Q: What is the target?

A: A DUF234 domain-containing protein from an unclassified Syntrophus, or possibly one domain of it. The site combines strands with neighbouring helices and loops.

Q: Here is the target sequence: MWIAETFDQFVAAAYEEVCREKCFSLMKEGRMAFTAIGRWWDRNEEADIVALDEEGGTAWFGECKWSRNKVGIDVYEDLVRKAGLVTWRAGVRRDRFILFSRSGFTEAMTARALQDGVLLK

And the starting antibody Fv: VH: EVQLVESGGGLVQPGGSLRLSCAASGFTLSDSSVHWVRQAPGKGLEWVASITTYSGSTSYADSVKGRFTISADTSKNTAYLQMNSLRAEDTAVYYCARELVLEGSNIELFSRIYWGQGTLVTVSS VL: DIQMTQSPSSLSASVGDRVTITCRASQSIDRYGFAWYQQKPGKAPKLLIYSAMYLQSGVPSRFSGSRSGTDFTLTISSLQPEDFATYYCQQYRDGLPWTFGQGTKVELK

Computed backbone of the complex, before any changes:
């Protein structure tokens, strides 16, 4: 139990790097565009991925979840809230969202992603 | 489209002065660090100076300290390099380059560097 | 200051050859702040590879970049006539000054 929790935390940190590499792959495929990529934080909060497309005026926000549990709407809605704290071209940019999950997504999140145009990976 | 266009190069005698301009389009300089990089004939690339636009913080290579001054005018979306007391060894093509740098410490980004096409400065008697 | 040491300083090659250029950083650096440039006489440096591994838009797929520790590698899988040029590496994230390798001139054999 302890070993499983420690291993999952270690892999979760490496998983964020894998997710960023996937973003570059998605850009090569024409499904994302960005000129800068990194992360955001504020006190005790983080968004794992921020990717800015300066030419197209789009900001991408992403979360990378290495969890045994499926990713639900709560993760997405929290990411939308955090995106509202990022000041780069606030009010005039287009926001896009991407979620990465070890264990997949709830049916509710999948339906919401179709509705909102969220990329699920 | 992101573009940087340098201008103001030319022929000048040793001890003279020139002001180079770096006009930006397709992005705002307010979220940038602007850098000048030069290349002497037949030589490699040498970093010269930089300014982080939102803070006004500047840095200079030892070879130009006290003689060159970098500045930015965000209302004109243009950075400048004032070059005084020019020497023959300052002869080079001068490029401006831009890195995305946002105000504050709450976001960490890695951006590609955009380069201009360069302007030639020749210091010769 | 971080030193960037390229090898070789020059090489001669034929069209179709595989070409490998190495750039070694004097200390550990962030790969996202590492780039490869191509420069032809009388022209500005052209970005080929950013973040050590990713092709700039419009760069042919025969170019690739990789990293192992402090060693960064540019590979041209099958050299073409337009690839005869000088190649530079750069670091720009791990402090000022920005530092460049001294260049590698690729010439027709």
């Amino acid at each position: 139990m302890w070993i499983a929790e420690t291993f999952d935390q270690f892999v979760a940190a490496a998983y964020e790097e894998v997710c960023r590499e996937k973003c570059f792959s998605l850009m090569k495929e024409g499904r994302m565009a960005f000129t800068a990529i990194g992360r955001w934080w504020d006190r005790n909060e983080e968004a794992d991925i921020v990717a800015l497309d300066e030419e197209g005026g789009t900001a991408w926000f992403g979360e990378c979840k290495w969890s045994r549990n499926k990713v639900g709407i709560d993760v997405y809605e929290d990411l939308v809230r955090k995106a509202g704290l990022v000041t780069w071209r606030a009010g005039v940019r287009r926001d896009r969202f991407i979620l990465f999950s070890r264990s997949g997504f709830t049916e509710a999140m999948t339906a919401r992603a179709l509705q909102d145009g969220v990329l699920l990976k | 489209e992101v573009q940087l266009v340098e201008s103001g190069g030319g022929l000048v005698q040793p001890g003279g002065s020139l002001r180079l301009s770096c006009a930006a389009s397709g992005f705002t300089l307010s979220d940038s660090s602007v850098h000048w990089v030069r290349q002497a004939p037949g030589k490699g690339l040498e970093w010269v100076a930089s300014i982080t636009t939102y803070s006004g913080s500047t840095s200079y290579a030892d070879s130009v300290k006290g003689r060159f001054t970098i500045s930015a005018d965000t209302s004109k979306n243009t950075a400048y390099l004032q070059m005084n007391s020019l020497r023959a060894e300052d002869t080079a093509v001068y490029y401006c380059a831009r890195e995305l740098v946002l105000e504050g410490s709450n976001i960490e980004l890695f951006s590609r560097i955009y380069w201009g096409q360069g302007t030639l400065v020749t210091v010769s008697s | 200051d971080i030193q960037m040491t390229q090898s070789p300083s020059s090489l001669s090659a034929s069209v179709g050859d595989r070409v490998t250029i190495t750039c070694r950083a004097s200390q550990s650096i962030d790969r996202y702040g590492f780039a490869w440039y191509q420069q032809k006489p009388g022209k500005a440096p052209k970005l080929l590879i950013y973040s050590a591994m990713y092709l700039q838009s419009g760069v042919p797929s025969r170019f690739s970049g990789s990293r192992s520790g402090t060693d960064f590698t540019l590979t041209i899988s099958s050299l073409q006539p337009e690839d005869f040029a000088t190649y530079y590496c750069q670091q720009y994230r791990d402090g000022l000054p920005w530092t460049f390798g001294q260049g590698t001139k690729v010439e027709l054999k």

How do they meet?

A: Numbering is sequential along each chain, and residues without a VH or VL label are the target's. CDR-H3 pairs its backbone with T35, I37, R39 and W41, while VL meets helical residues E17, E21 and F24. All structures and binding changes here are computed predictions, not measurements.

Q: Does VH I107→G strengthen or weaken the complex?

A: Neither, in the prediction. Glycine removes this CDR-H3 side chain's packing against V50, and VH L109 loses L52. Those contacts seem dispensable here. The starting design remains the current lead.

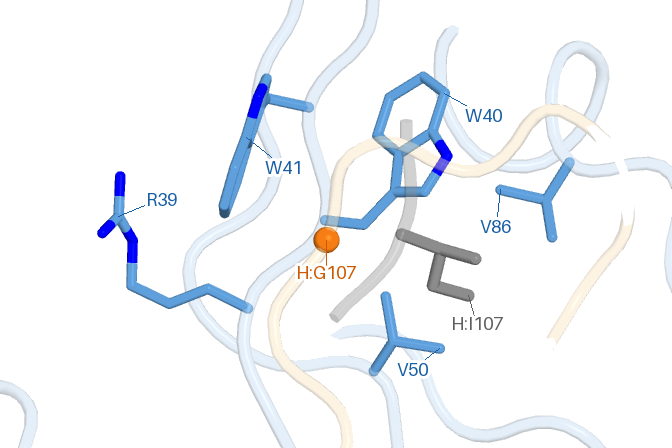
VH I107→G, with the old side chain gray, the new residue orange, and target residues including W41 and V50 blue. Dashes in these pictures mark polar contacts in a single prediction; a bond that most other predictions lack is treated as absent in the text.

Q: Is complex formation favoured or disfavoured by VH G26→K/L100→Y/N106→R/I107→R?

A: It is predicted to be disfavoured, so the mutant is dropped. VH Y100 adds A36, L52 and W88 to leucine's E54 contact, and VH K26 makes no steady contact. Both arginines merely graze the target, giving up hydrogen bonds to W41 and D42 and packing on V50. Those losses may outweigh the gains, though no substitution is isolated.

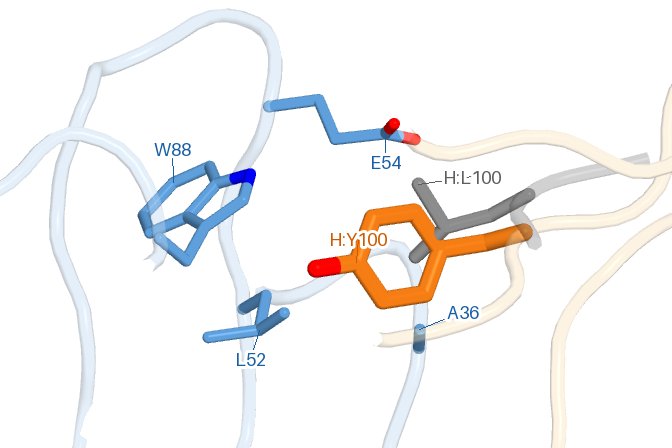
VH L100→Y beside A36, L52, E54 and W88.

Q: How would you characterise the impact of VH R98→W/L109→F with VL Y32→W/Y50→T on the bound state?

A: The modelled bound state is greatly destabilised, and the current lead stays. Originally, VH R98 forms a salt bridge with E54, VH L109 sits among A36, I37, V50 and L52, and both VL tyrosines touch F24. The mutant cannot be placed reliably, so lost charge pairing and crowding are only possible causes.

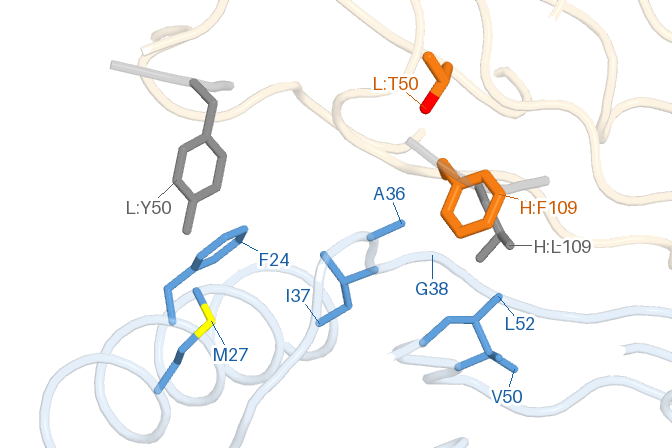
VH L109→F and VL Y50→T with F24, A36, I37, V50 and L52.

Q: Does VH L102→F/N106→W strengthen or weaken the complex?

A: It is predicted to do neither, and is not kept. VH F102 reaches L52 as well as W88. VH W106 keeps the backbone pairing with W41 but trades asparagine's other hydrogen bonds for packing, while VH L109 loses V50. Gains and losses may cancel.

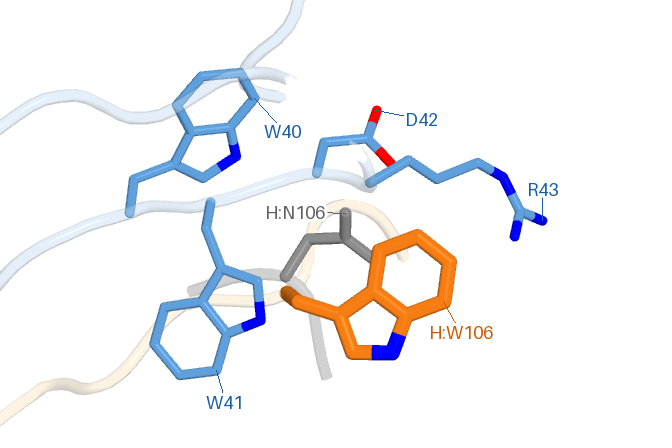
VH N106→W beside W40, W41, D42 and R43.

Q: Is complex formation favoured or disfavoured by VH G26→N?

A: Neither; predicted formation is essentially unaffected, so glycine stays. Neither residue steadily touches the target from this CDR-H1 position, although nearby VH D31 gains a hydrogen bond to W88.

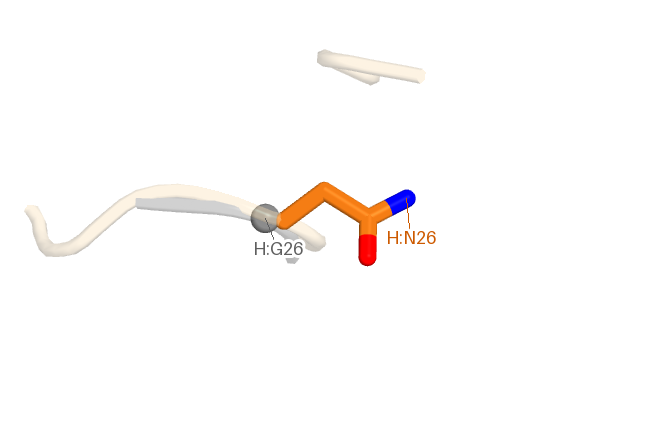
VH G26→N, with no target residue close enough to draw.

Q: What do VH R98→F/F110→H and VL Y50→I/Y54→F together do to the bound state?

A: They greatly destabilise it in the model and are discarded. The original residues supply the E54 salt bridge, a backbone bond to I37 and packing on F24. No trustworthy arrangement emerges to show the new contacts. Both severe setbacks so far replace VH R98 and VL Y50, which suggests, without proving, that one or both matter.

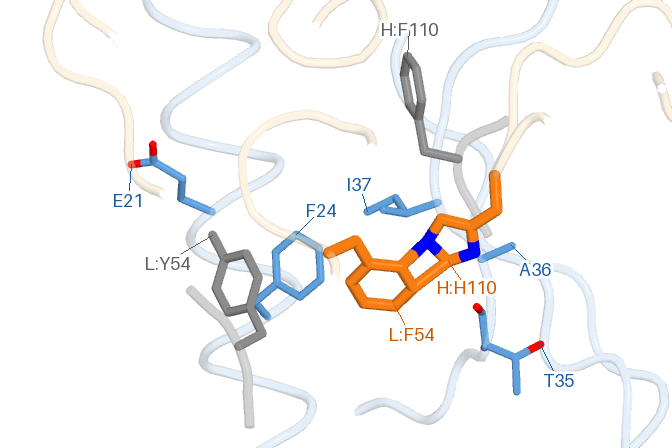
VH F110→H and VL Y54→F with E21, F24, T35 and I37.

Q: Does VH F110→W/R112→M strengthen or weaken the complex?

A: Neither, as computed, so the current lead stands. The backbone bonds to I37 and T35 survive, which may explain the tolerance. Tryptophan adds packing against I37 and G38 without evident benefit.

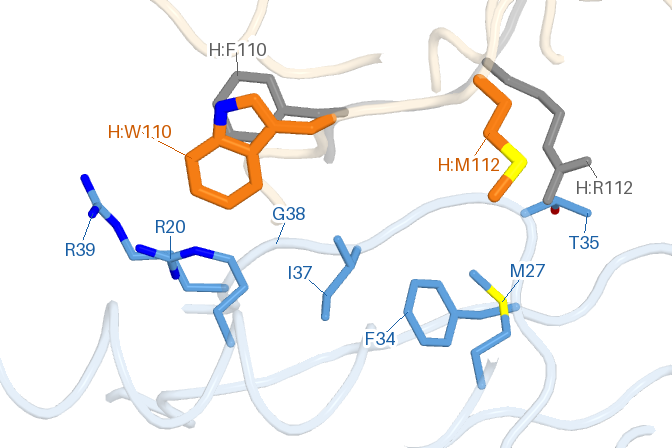
VH F110→W/R112→M near F34, T35, I37 and G38.

Q: Is complex formation favoured or disfavoured by VH E108→L with VL R31→K?

A: Favoured, the model predicts, and this becomes the current lead. VL K31 preserves CDR-L1's salt bridges to E17 and E21. VH L108 only brushes the target, losing glutamate's W41 packing and R39 backbone bond, but VH S105 and VH I107 respectively take these over. Removing a charge may let the loop settle differently, though neither substitution can be credited alone.

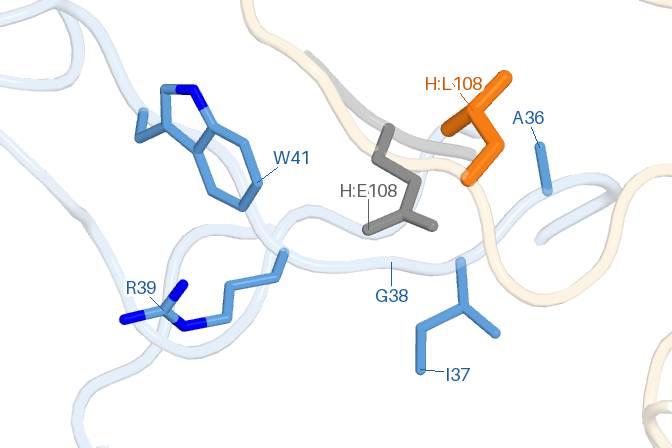
VH E108→L with A36, I37, G38, R39 and W41.

Q: How would you characterise the impact of VH G104→D on the bound state?

A: The predicted bound state is about as stable as before, so the substitution is not kept. Where glycine makes no steady contact, aspartate hydrogen-bonds to T87, including its backbone. The cost of taking a carboxylate partly out of water may offset that.

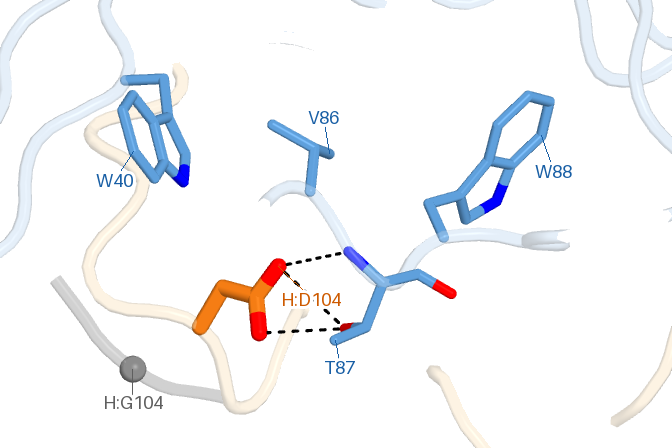
VH G104→D near W40, V86, T87 and W88.

Q: Does VH F110→L strengthen or weaken the complex?

A: It is predicted to weaken it, so phenylalanine stays. In the current lead, the ring lies against F24, T35 and I37. Leucine keeps only the I37 backbone bond, and hydrogen bonds to W41 and E55 vanish elsewhere. A broad ring probably spans this surface better.

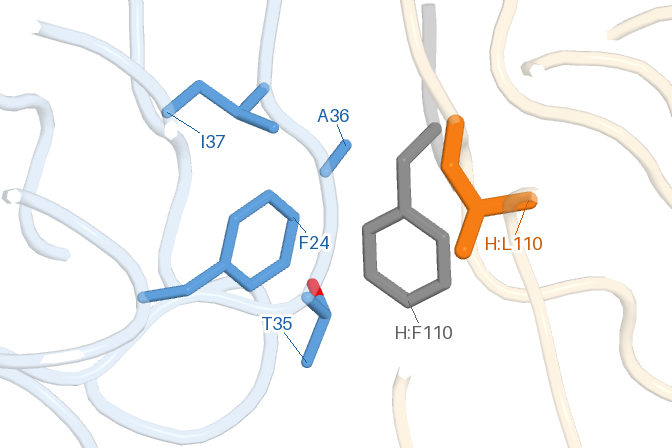
VH F110→L beside F24, T35, A36 and I37.

Q: Is complex formation favoured or disfavoured by VH I107→L?

A: Neither, by prediction, and the current lead is unchanged. Isoleucine's R39 backbone bond and W41 packing dwindle to glancing contacts, and VH L109 loses G38. The contacts do not explain why this costs so little.

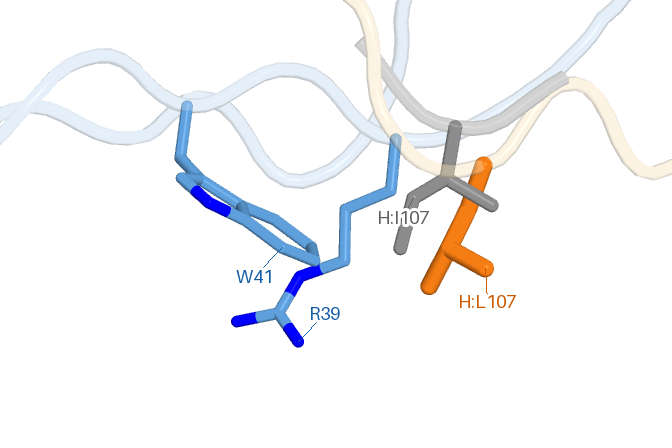
VH I107→L beside R39 and W41.

Q: How does VH F110→Y affect the bound state?

A: The modelled bound state is stabilised, making this the current lead. Tyrosine retains phenylalanine's contacts and adds F34 and A36. No new hydrogen bond appears, so broader packing is the likelier reason.

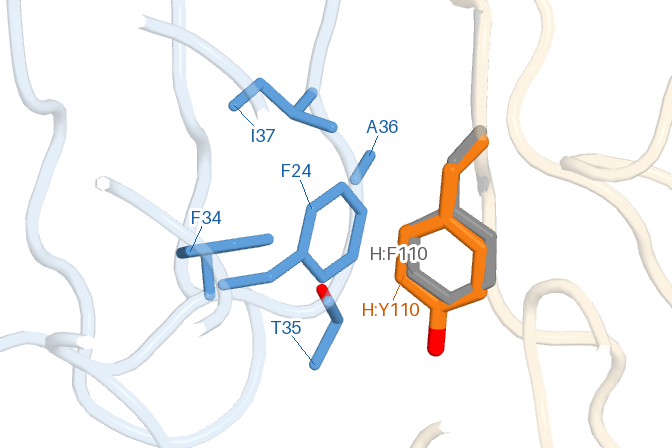
VH F110→Y with F24, F34, T35, A36 and I37.

Q: Does VH L102→P/G104→D/I107→L with VL D94→P strengthen or weaken the complex?

A: It strengthens it in the prediction, and all four are carried forward. VH P102 keeps W88 but loses L52, VH D104 bonds to T87, and VH L107 moves from R39 and W41 to hydrophobic W40, V50 and V86. VH N106 and VH L108 regain backbone pairing with W41 and R39. VL position 94, in CDR-L3, has no steady contact either way.

The aspartate and leucine each made little difference alone in an earlier lead, so context seems important. Perhaps proline's restricted backbone helps position them.

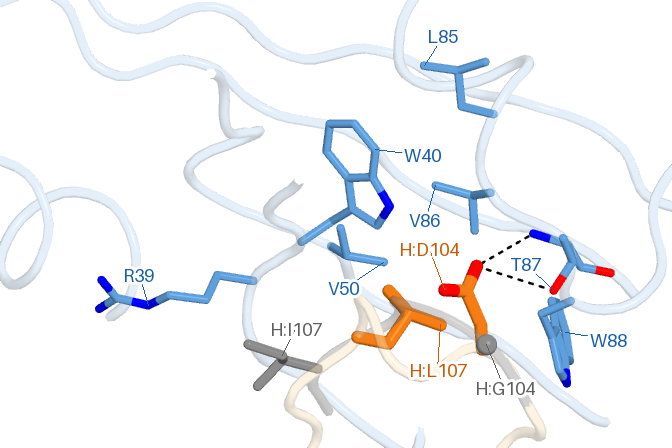
VH G104→D/I107→L near W40, V50, V86 and T87, with the old binder overlaid on the new pose.

Q: Is complex formation favoured or disfavoured by VH L107→K/Y114→R?

A: Disfavoured, according to the model, so the current lead holds. Lysine abandons W40, V50 and V86, and VH N106 loses its W41 backbone bond. VH position 114 only skims the target with either residue. A charge probably suits the hydrophobic patch poorly, though the substitutions are not separated.

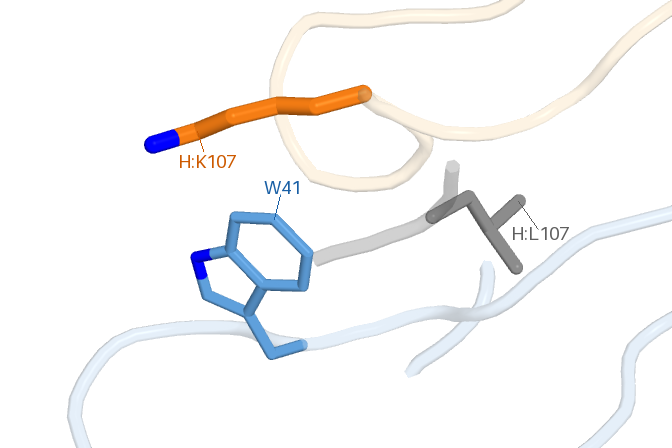
VH L107→K near W41, with the old binder overlaid on the new pose.

Q: Which design is best overall?

A: The one carrying VH L102→P/G104→D/I107→L/E108→L/F110→Y and VL R31→K/D94→P. It is predicted to bind far better than the start, with a confidently modelled interface.

Its sequence: VH: EVQLVESGGGLVQPGGSLRLSCAASGFTLSDSSVHWVRQAPGKGLEWVASITTYSGSTSYADSVKGRFTISADTSKNTAYLQMNSLRAEDTAVYYCARELVPEDSNLLLYSRIYWGQGTLVTVSS VL: DIQMTQSPSSLSASVGDRVTITCRASQSIDKYGFAWYQQKPGKAPKLLIYSAMYLQSGVPSRFSGSRSGTDFTLTISSLQPEDFATYYCQQYRPGLPWTFGQGTKVELK

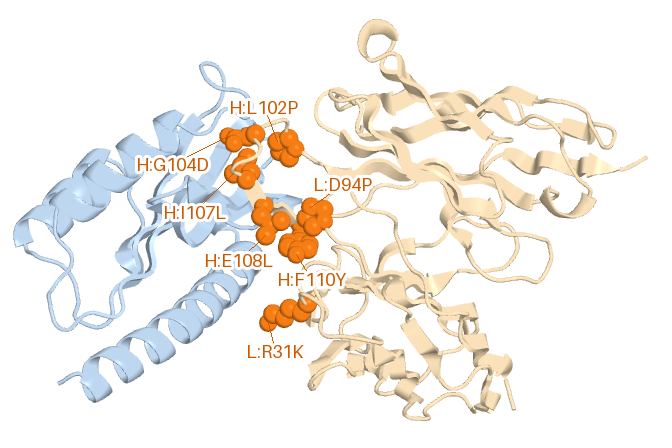
The final complex, with the target pale blue, the binder pale orange and side chains differing from the start as orange spheres.

Q: What does this target want from a binder?

A: The predictions favour a CDR-H3 whose backbone pairs with T35, I37, R39 and W41, with leucines at VH 107 and 109 covering the hydrophobic surface around V50. At VH 110 they prefer tyrosine to phenylalanine, and phenylalanine to leucine, although tyrosine's extra packing is not evident in the final complex. VH P102, VH D104, VH L107 and VH L108 are supported only in combinations.

Around that core, the favoured designs keep positive side chains at VH 98 for E54 and VL 31 for E17 and E21, plus tyrosines at VL 32, 50 and 54 against F24. Mutants with several substitutions argue against a positive charge at VH 107 and against replacing VH R98 and VL Y50 together.